# Side-chain swaps in a helical minibinder for RecT

Target, the bacterial recombination protein RecT (possibly one domain of it): MTADRMIRIVTTEIRKNPELAGCNQQSFIGSVVQCSQLGLEPGNALGHAYLLPFNKNKKNPQTGKWEVVSKDVQLIIGYRGMIDLARRSGQIVSISARTVRDGDNFHFEYGLNESLTHIPGENEDSPITHVYAVAKLKDGGIQFEVMTKNR

Starting binder, 77 residues: SLREERRRRAERILSGDDRELLYDFLRVAIFFQRAILIVSPDDAARVRVEVLQEADPSTSAEEIIERSREKIRELLQ

Co-folded model of the target and the binder:
């Protein structure tokens, strides 16, 4: 990364979020370098990575009050950035997400014999009852997560 | 530091050498990938950021998911 590119990124991020100008410069530069090392771009429309100010607080032993002792910039990897990094690991066959509606044939189990079966019905106007995502890995591993609308 | 620990985890994911960490990372990622079907993508992104601001490197994927689920439930009320 060149100094010119670093300056452009820092200037652009401060324009988007002026609080960053008050943060520790080494932490800001370090966070930008980390984005570059991971091949992530901060503040893009896709929400892959965020550079955010964090206050560090410490209790003043003389007054007993909590005080901000530093403002640091930290990299937060957004969920789309997490998907991107996982895909770039070379281990992912597919990642998908779907809604389940009332009237669908839907069953799932966790535990030692995990399973998920979903056969959509002719019910496009029915309320959503569940949402789920499935990740399939090259080694044959499968990860899925189910959420009910009420939980 | 927290920032350095998060970076090391991301690099281990990219290497593909740590299967357990990849599974934990995927569980969190697909939790949010499905959440955007019932809340806005902006709300899901905000929940992700809020949970991480409260967490430390020792916080398990299960705890991250549970805290995220609670915040999403509040949005759906």
């Amino acid at each position: 990364m060149t100094a010119d590119r670093m300056i452009r990124i820092v200037t652009t991020e401060i324009r988007k979020n002026p609080e960053l100008a008050g943060c520790n410069q080494q932490s800001f530069i370090g966070s930008v370098v980390q984005c570059s090392q991971l091949g992530l771009e901060p503040g893009n429309a896709l929400g892959h990575a965020y550079l955010l100010p964090f206050n560090k607080n410490k209790k003043n032993p003389q007054t007993g009050k909590w005080e901000v002792v530093s403002k640091d910039v930290q990299l937060i990897i957004g969920y789309r950035g997490m998907i991107d990094l996982a895909r770039r690991s070379g281990q992912i066959v597919s990642i998908s997400a779907r809604t389940v509606r009332d009237g669908d044939n839907f069953h799932f189990e966790y535990g030692l014999n995990e399973s998920l079966t979903h056969i959509p019905g002719e019910n496009e106007d029915s309320p959503i009852t569940h949402v789920y995502a499935v990740a399939k890995l090259k080694d044959g591993g499968i990860q899925f997560e189910v959420m009910t609308k009420n939980r | 530091s927290l920032r350095e620990e998060r970076r090391r985890r991301a690099e281990r994911i990219l290497s593909g050498d740590d299967r357990e960490l990849l599974y934990d990372f995927l569980r969190v990622a697909i939790f949010f990938q499905r959440a955007i079907l019932i809340v806005s993508p902006d709300d899901a992104a905000r929940v992700r950021v809020e949970v991480l601001q409260e967490a430390d490197p020792s916080t398990s994927a299960e705890e991250i998911i549970e805290r995220s689920r609670e915040k999403i439930r509040e949005l759906l009320q």

The site on RecT combines helices, including the stretch from Tyr79 to Ser89, with strands carrying residues such as Ile76, Val131, Ala133 and Glu145. The binder has four helices and lays the second across this surface. All structures and binding outcomes here are computed, not measured. Each variant is compared with the working design, the best one so far.

## 1. Ala10Leu

Ala10Leu leaves predicted binding about the same and is not kept. In binder helix 1, alanine rests on target Leu38, while the longer leucine reaches target Ile77 instead. Binder Arg27 gains a contact, but Arg7 and Ile13 lose theirs, so the extra bulk seems merely to redistribute the packing.

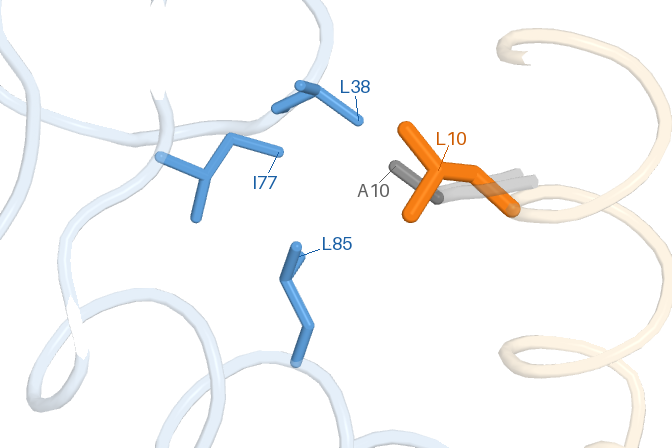
Ala10Leu near target Leu38, Ile77 and Leu85, with the old side chain gray, the new one orange and target residues blue. Each close-up shows one of several predicted models, with close polar atoms joined by dashes; the description keeps to bonds found in a majority of the models.

## 2. Phe32Leu

Phe32Leu gives a poorer predicted binder. The phenylalanine in helix 2 lies against target Tyr79, and with leucine the binder cannot be placed reliably. A flat aromatic ring may suit the tyrosine better than a smaller, branched group, so Phe32 stays.

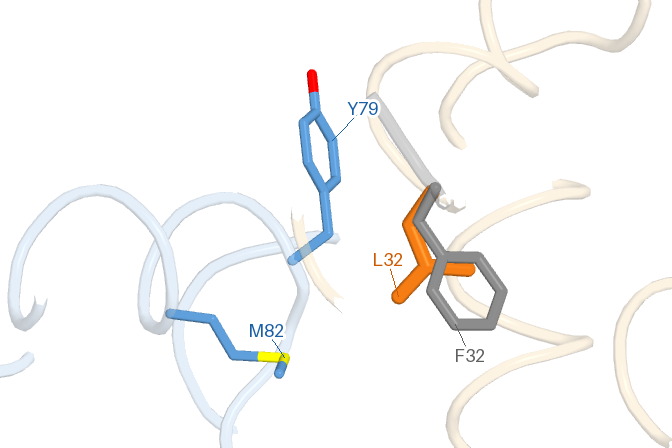
Phe32Leu beside target Tyr79 and Met82.

## 3. Ala29Val

Ala29Val comes out behind in the prediction and is dropped. The alanine, also in helix 2, sits against target Met82. The valine variant has no trustworthy docked structure, so the cause is uncertain: branching may crowd a close fit, and valine is also less suited to helices.

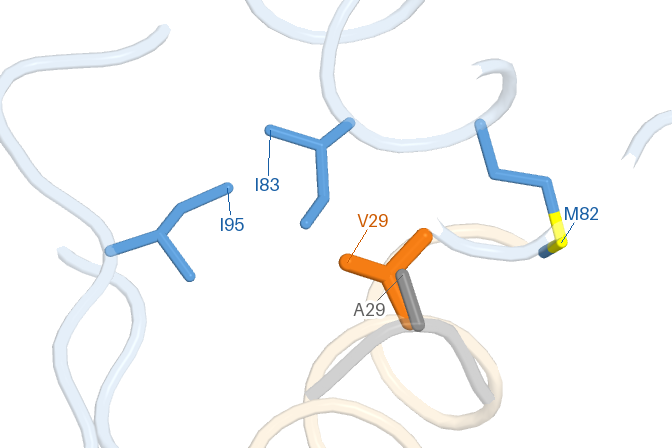
Ala29Val among target Met82, Ile83 and Ile95.

## 4. Ile36Phe

With Ile36Phe, the design is a poorer predicted binder, and isoleucine remains. Either side chain at this helix 2 position meets target Tyr79. The variant even adds contacts, from binder Gln33 to target Tyr79 and Ala97 and from binder Arg27 to target Gln143. The contacts do not explain the setback.

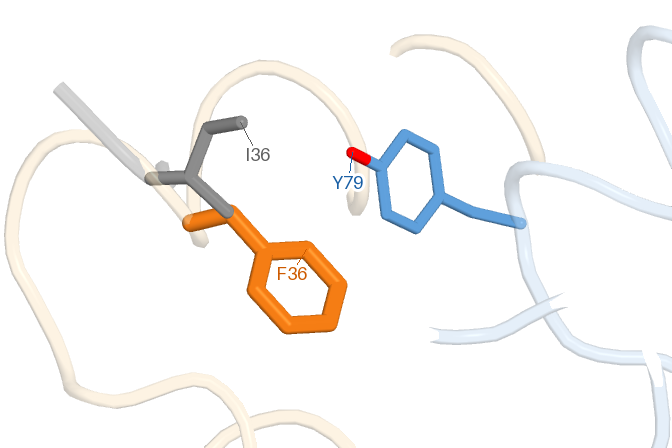
Ile36Phe next to target Tyr79.

## 5. Arg6Gln

Arg6Gln makes a better predicted binder and enters the working design. In helix 1, arginine hydrogen-bonds to target Gln74, whereas glutamine bonds to the backbone of target Leu75. A short, neutral amide plausibly fits this strand well, and a backbone partner is less mobile than a side chain.

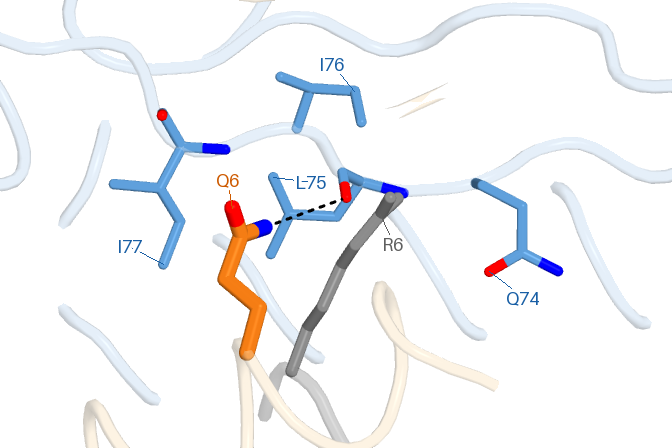
Arg6Gln along target Gln74, Leu75, Ile76 and Ile77.

## 6. Gln53Ile

Gln53Ile falls far behind in the prediction and is discarded. The glutamine in helix 3 leans on target Phe54, but the isoleucine variant finds no dependable binding position. Although a hydrophobic residue might seem a natural partner for the ring, glutamine's reach or flexibility may matter more.

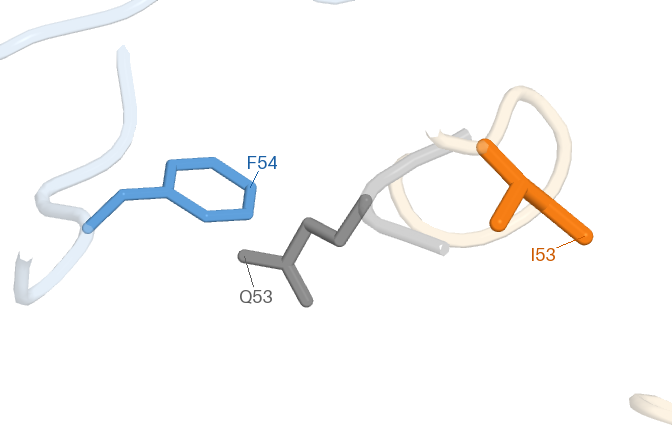
Gln53Ile facing target Phe54.

## 7. Ile72Pro

Ile72Pro yields a much poorer predicted binder, so isoleucine stays. Ile72 in helix 4 touches target Met147, and with proline the arrangement of the complex becomes uncertain. Proline lacks the backbone NH needed for helical hydrogen bonding, so the damage may extend to the binder's own fold.

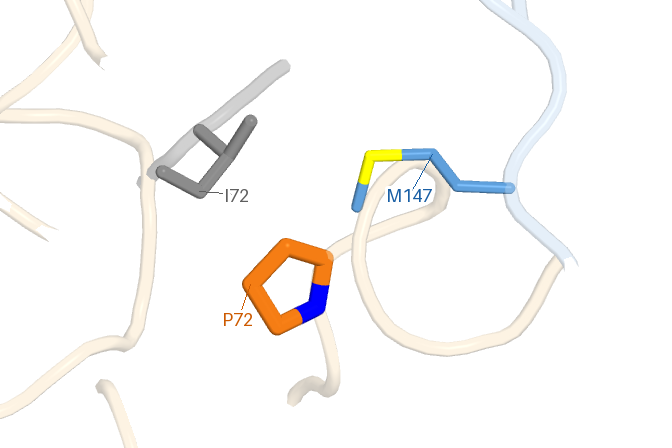
Ile72Pro near target Met147, with the variant laid onto the earlier design's pose.

## 8. Arg3Gln

Arg3Gln comes out ahead in the prediction and is carried forward alongside Gln6. In the working design, this helix 1 arginine only rests against target Gln74. Glutamine keeps that contact and adds hydrogen bonds to target Ser31, Gln34 and the Leu75 backbone, while its own backbone also bonds to Gln34. An amide can both donate and accept hydrogen bonds, which probably suits this polar patch.

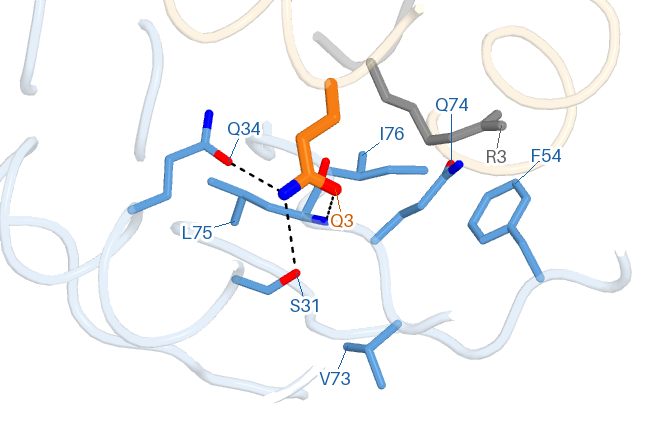
Arg3Gln among target Ser31, Gln34, Gln74 and Leu75.

## 9. Arg34Ala

The Arg34Ala variant is a better predicted binder and becomes the working design. The helix 2 arginine stretches over target Val131, Tyr132, Glu145, Val146 and Met147, without forming a salt bridge to the glutamate. Alanine covers just Val131, Tyr132 and Ala133.

Elsewhere, binder Tyr23 gains a hydrogen bond to target Asp139, Ala29 meets target Met82 and Ile30 reaches target Ala135, although Ile38 leaves target Met147. Removing a poorly compensated charge from a largely nonpolar patch may be what helps.

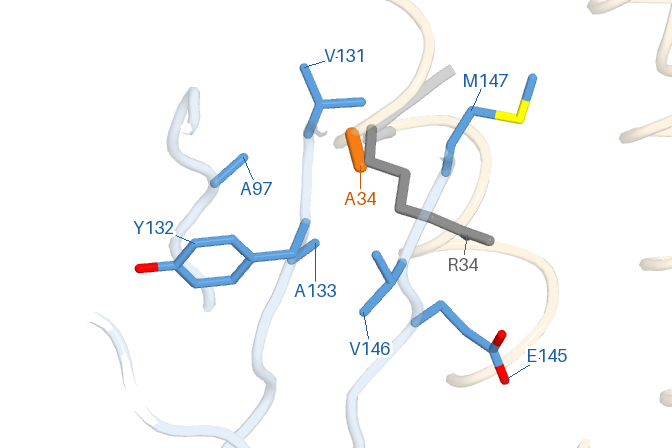
Arg34Ala over target Val131, Tyr132, Ala133, Glu145, Val146 and Met147.

## 10. Ile13Val

The prediction is essentially unchanged by Ile13Val, which is not adopted. Isoleucine in helix 1 packs against target Leu85, while the shorter valine only grazes Leu85, Ala86 and Ser89. This particular contact appears to contribute little.

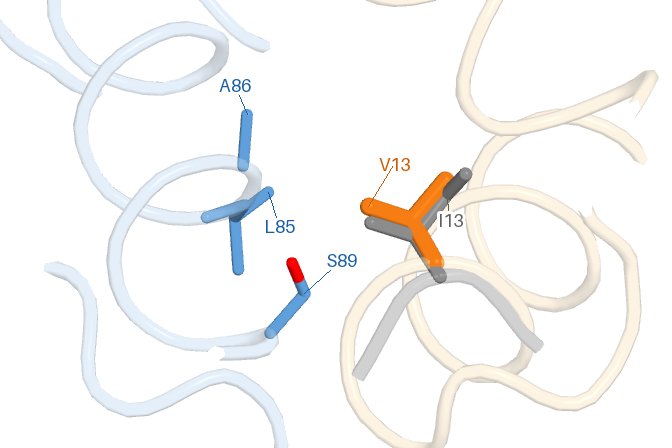
Ile13Val near target Leu85, Ala86 and Ser89.

## 11. Arg48Tyr

Arg48Tyr runs about level with the working design, which keeps its arginine. Both residues, in helix 3, hydrogen-bond to the target Ile77 backbone and touch Met82. The tyrosine ring also covers target Tyr50, Ile77, Gly78 and Tyr79. Those gains may be offset elsewhere: binder Gln6 loses its hydrogen bond, Phe25 leaves target Leu85 and Ile36 leaves target Tyr79.

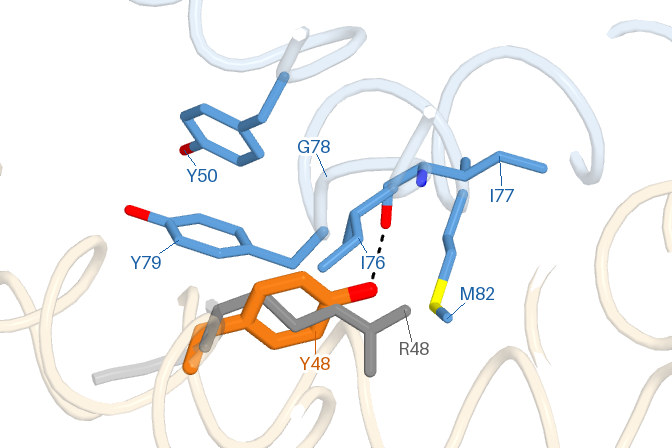
Arg48Tyr among target Tyr50, Ile77, Gly78, Tyr79 and Met82.

## 12. Leu14Asp

Leu14Asp is a poorer predicted binder and is set aside. Leucine in helix 1 lies against target Leu85 and Arg88. Aspartate retains only Arg88 and makes no salt bridge with it. Binder Ile13 also loses target Leu85 and Gln3 loses a hydrogen bond to target Gln34, though Arg73 gains target Met147. Nonpolar cover for Leu85 seems worth more than an opposite charge near Arg88.

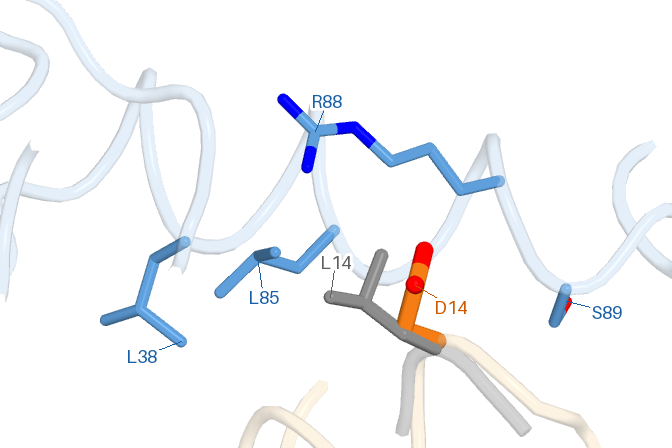
Leu14Asp beside target Leu38, Leu85, Arg88 and Ser89.

## 13. Ala44Glu

Ala44Glu makes no clear difference to the prediction, and alanine is retained. At this helix 3 position, alanine hardly reaches target Tyr79, while glutamate is long enough to lie against it. Binder Gln33 also meets Tyr79, but Val49 loses target Tyr50. The position seems peripheral enough to tolerate a charge.

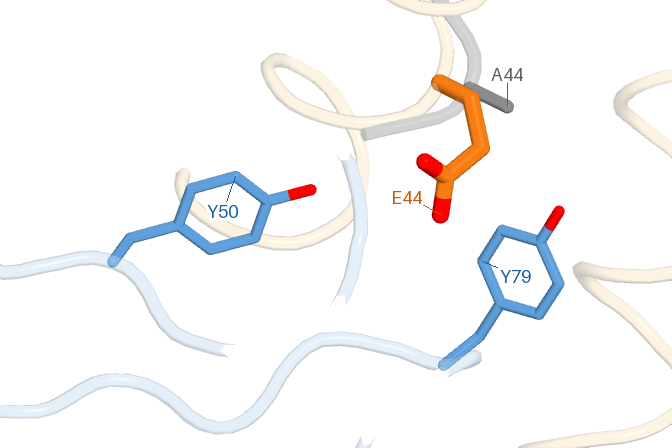
Ala44Glu near target Tyr50 and Tyr79.

## 14. Arg19Met

Predicted binding holds roughly steady with Arg19Met, so the working design stands. The helix 2 arginine forms a salt bridge with target Asp139, which methionine trades for packing on target Gln91. The ion pair appears dispensable, perhaps because water competes for both charges.

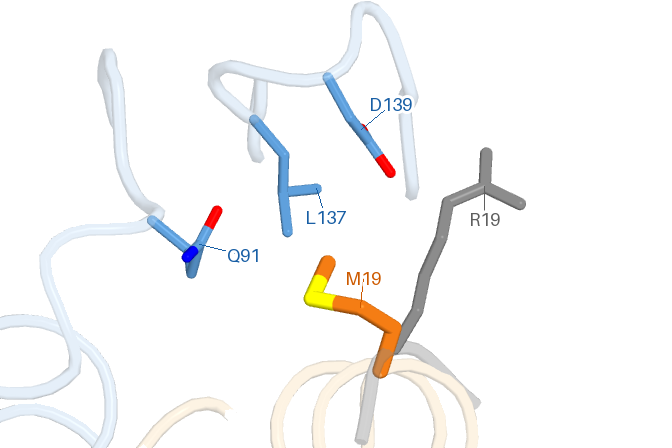
Arg19Met near target Gln91, Leu137 and Asp139.

## 15. Ile30Thr

Ile30Thr finishes behind in the prediction and is not kept. From the middle of helix 2, isoleucine presses on target Ala133, Ala135, Gln143, Phe144 and Glu145. The smaller, polar threonine only brushes this area, probably leaving it underfilled. Binder Leu26 and Ala29 lose contacts, and Arg69 loses its salt bridge to target Glu145. New contacts from binder Tyr23 and Ile38 apparently do not compensate.

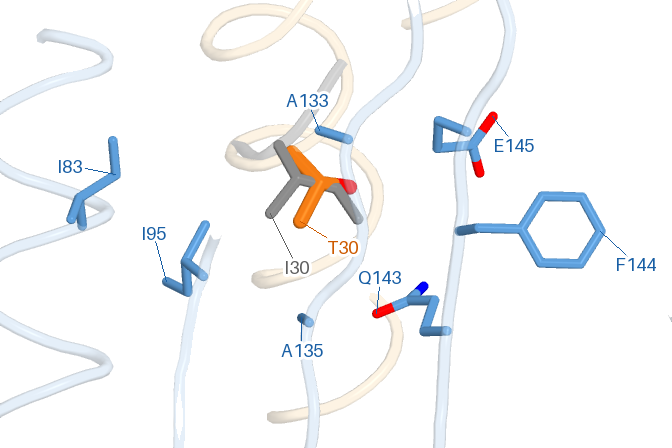
Ile30Thr against target Ala133, Ala135, Gln143, Phe144 and Glu145.

## 16. Ala34Met

Ala34Met comes out about even in the prediction, leaving alanine in place. Methionine keeps target Val131 and Tyr132 and exchanges Ala133 for Glu145, Val146 and Met147, matching the earlier arginine's footprint. Binder Arg73 gains a contact, while Ala29, Phe31 and Val49 each give up some packing. Since a long neutral side chain is tolerated, arginine's drawback was more likely its charged end than its length.

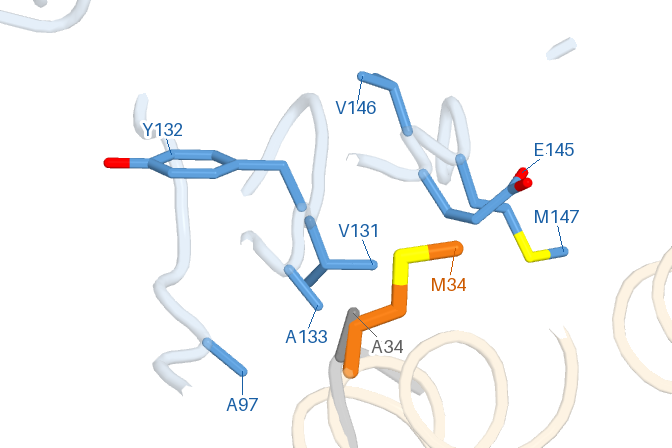
Ala34Met over target Val131, Tyr132, Ala133, Glu145, Val146 and Met147.

## The final design

The best design carries Arg3Gln/Arg6Gln/Arg34Ala. It is a far better predicted binder than the starting one, with a confidently modelled interface. Of Gln3's hydrogen bonds, only the one to target Gln34 appears in this final model, so the others are less certain.

Final sequence: SLQEEQRRRAERILSGDDRELLYDFLRVAIFFQAAILIVSPDDAARVRVEVLQEADPSTSAEEIIERSREKIRELLQ

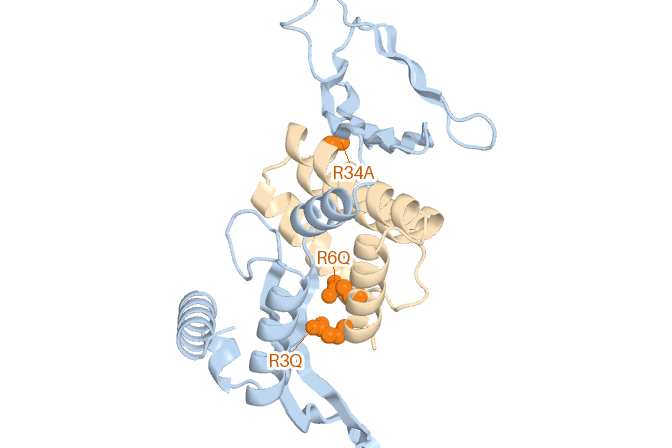
The final complex, with the target pale blue, the binder pale orange and side chains that differ from the start as orange spheres.

## What RecT wants from a binder

The predictions favor a nonpolar face on binder helix 2: a full hydrophobic side chain at 30 over the target strands, a small one at 29 against target Met82, an aromatic ring at 32 and isoleucine at 36 by target Tyr79. Position 34 does best uncharged, as alanine or methionine. Binder Leu22, Phe25, Leu26 and Leu37 extend this face, though none is tested by a swap.

Around that core, the predictions favor glutamine at binder positions 3 and 6 for hydrogen bonds to target Gln34 and the Leu75 backbone, leucine at 14 over target Leu85, glutamine at 53 by target Phe54, and isoleucine at 72 by target Met147. Binder positions 10, 13, 19, 44 and 48 tolerate the alternatives tried.

The computed results argue against arginine at 3, 6 or 34, aspartate at 14, threonine at 30, leucine at 32 and added bulk at 29 or 36. The largest predicted losses come from isoleucine at 53 and proline within helix 4. Extra contacts alone do not reliably make a better predicted binder.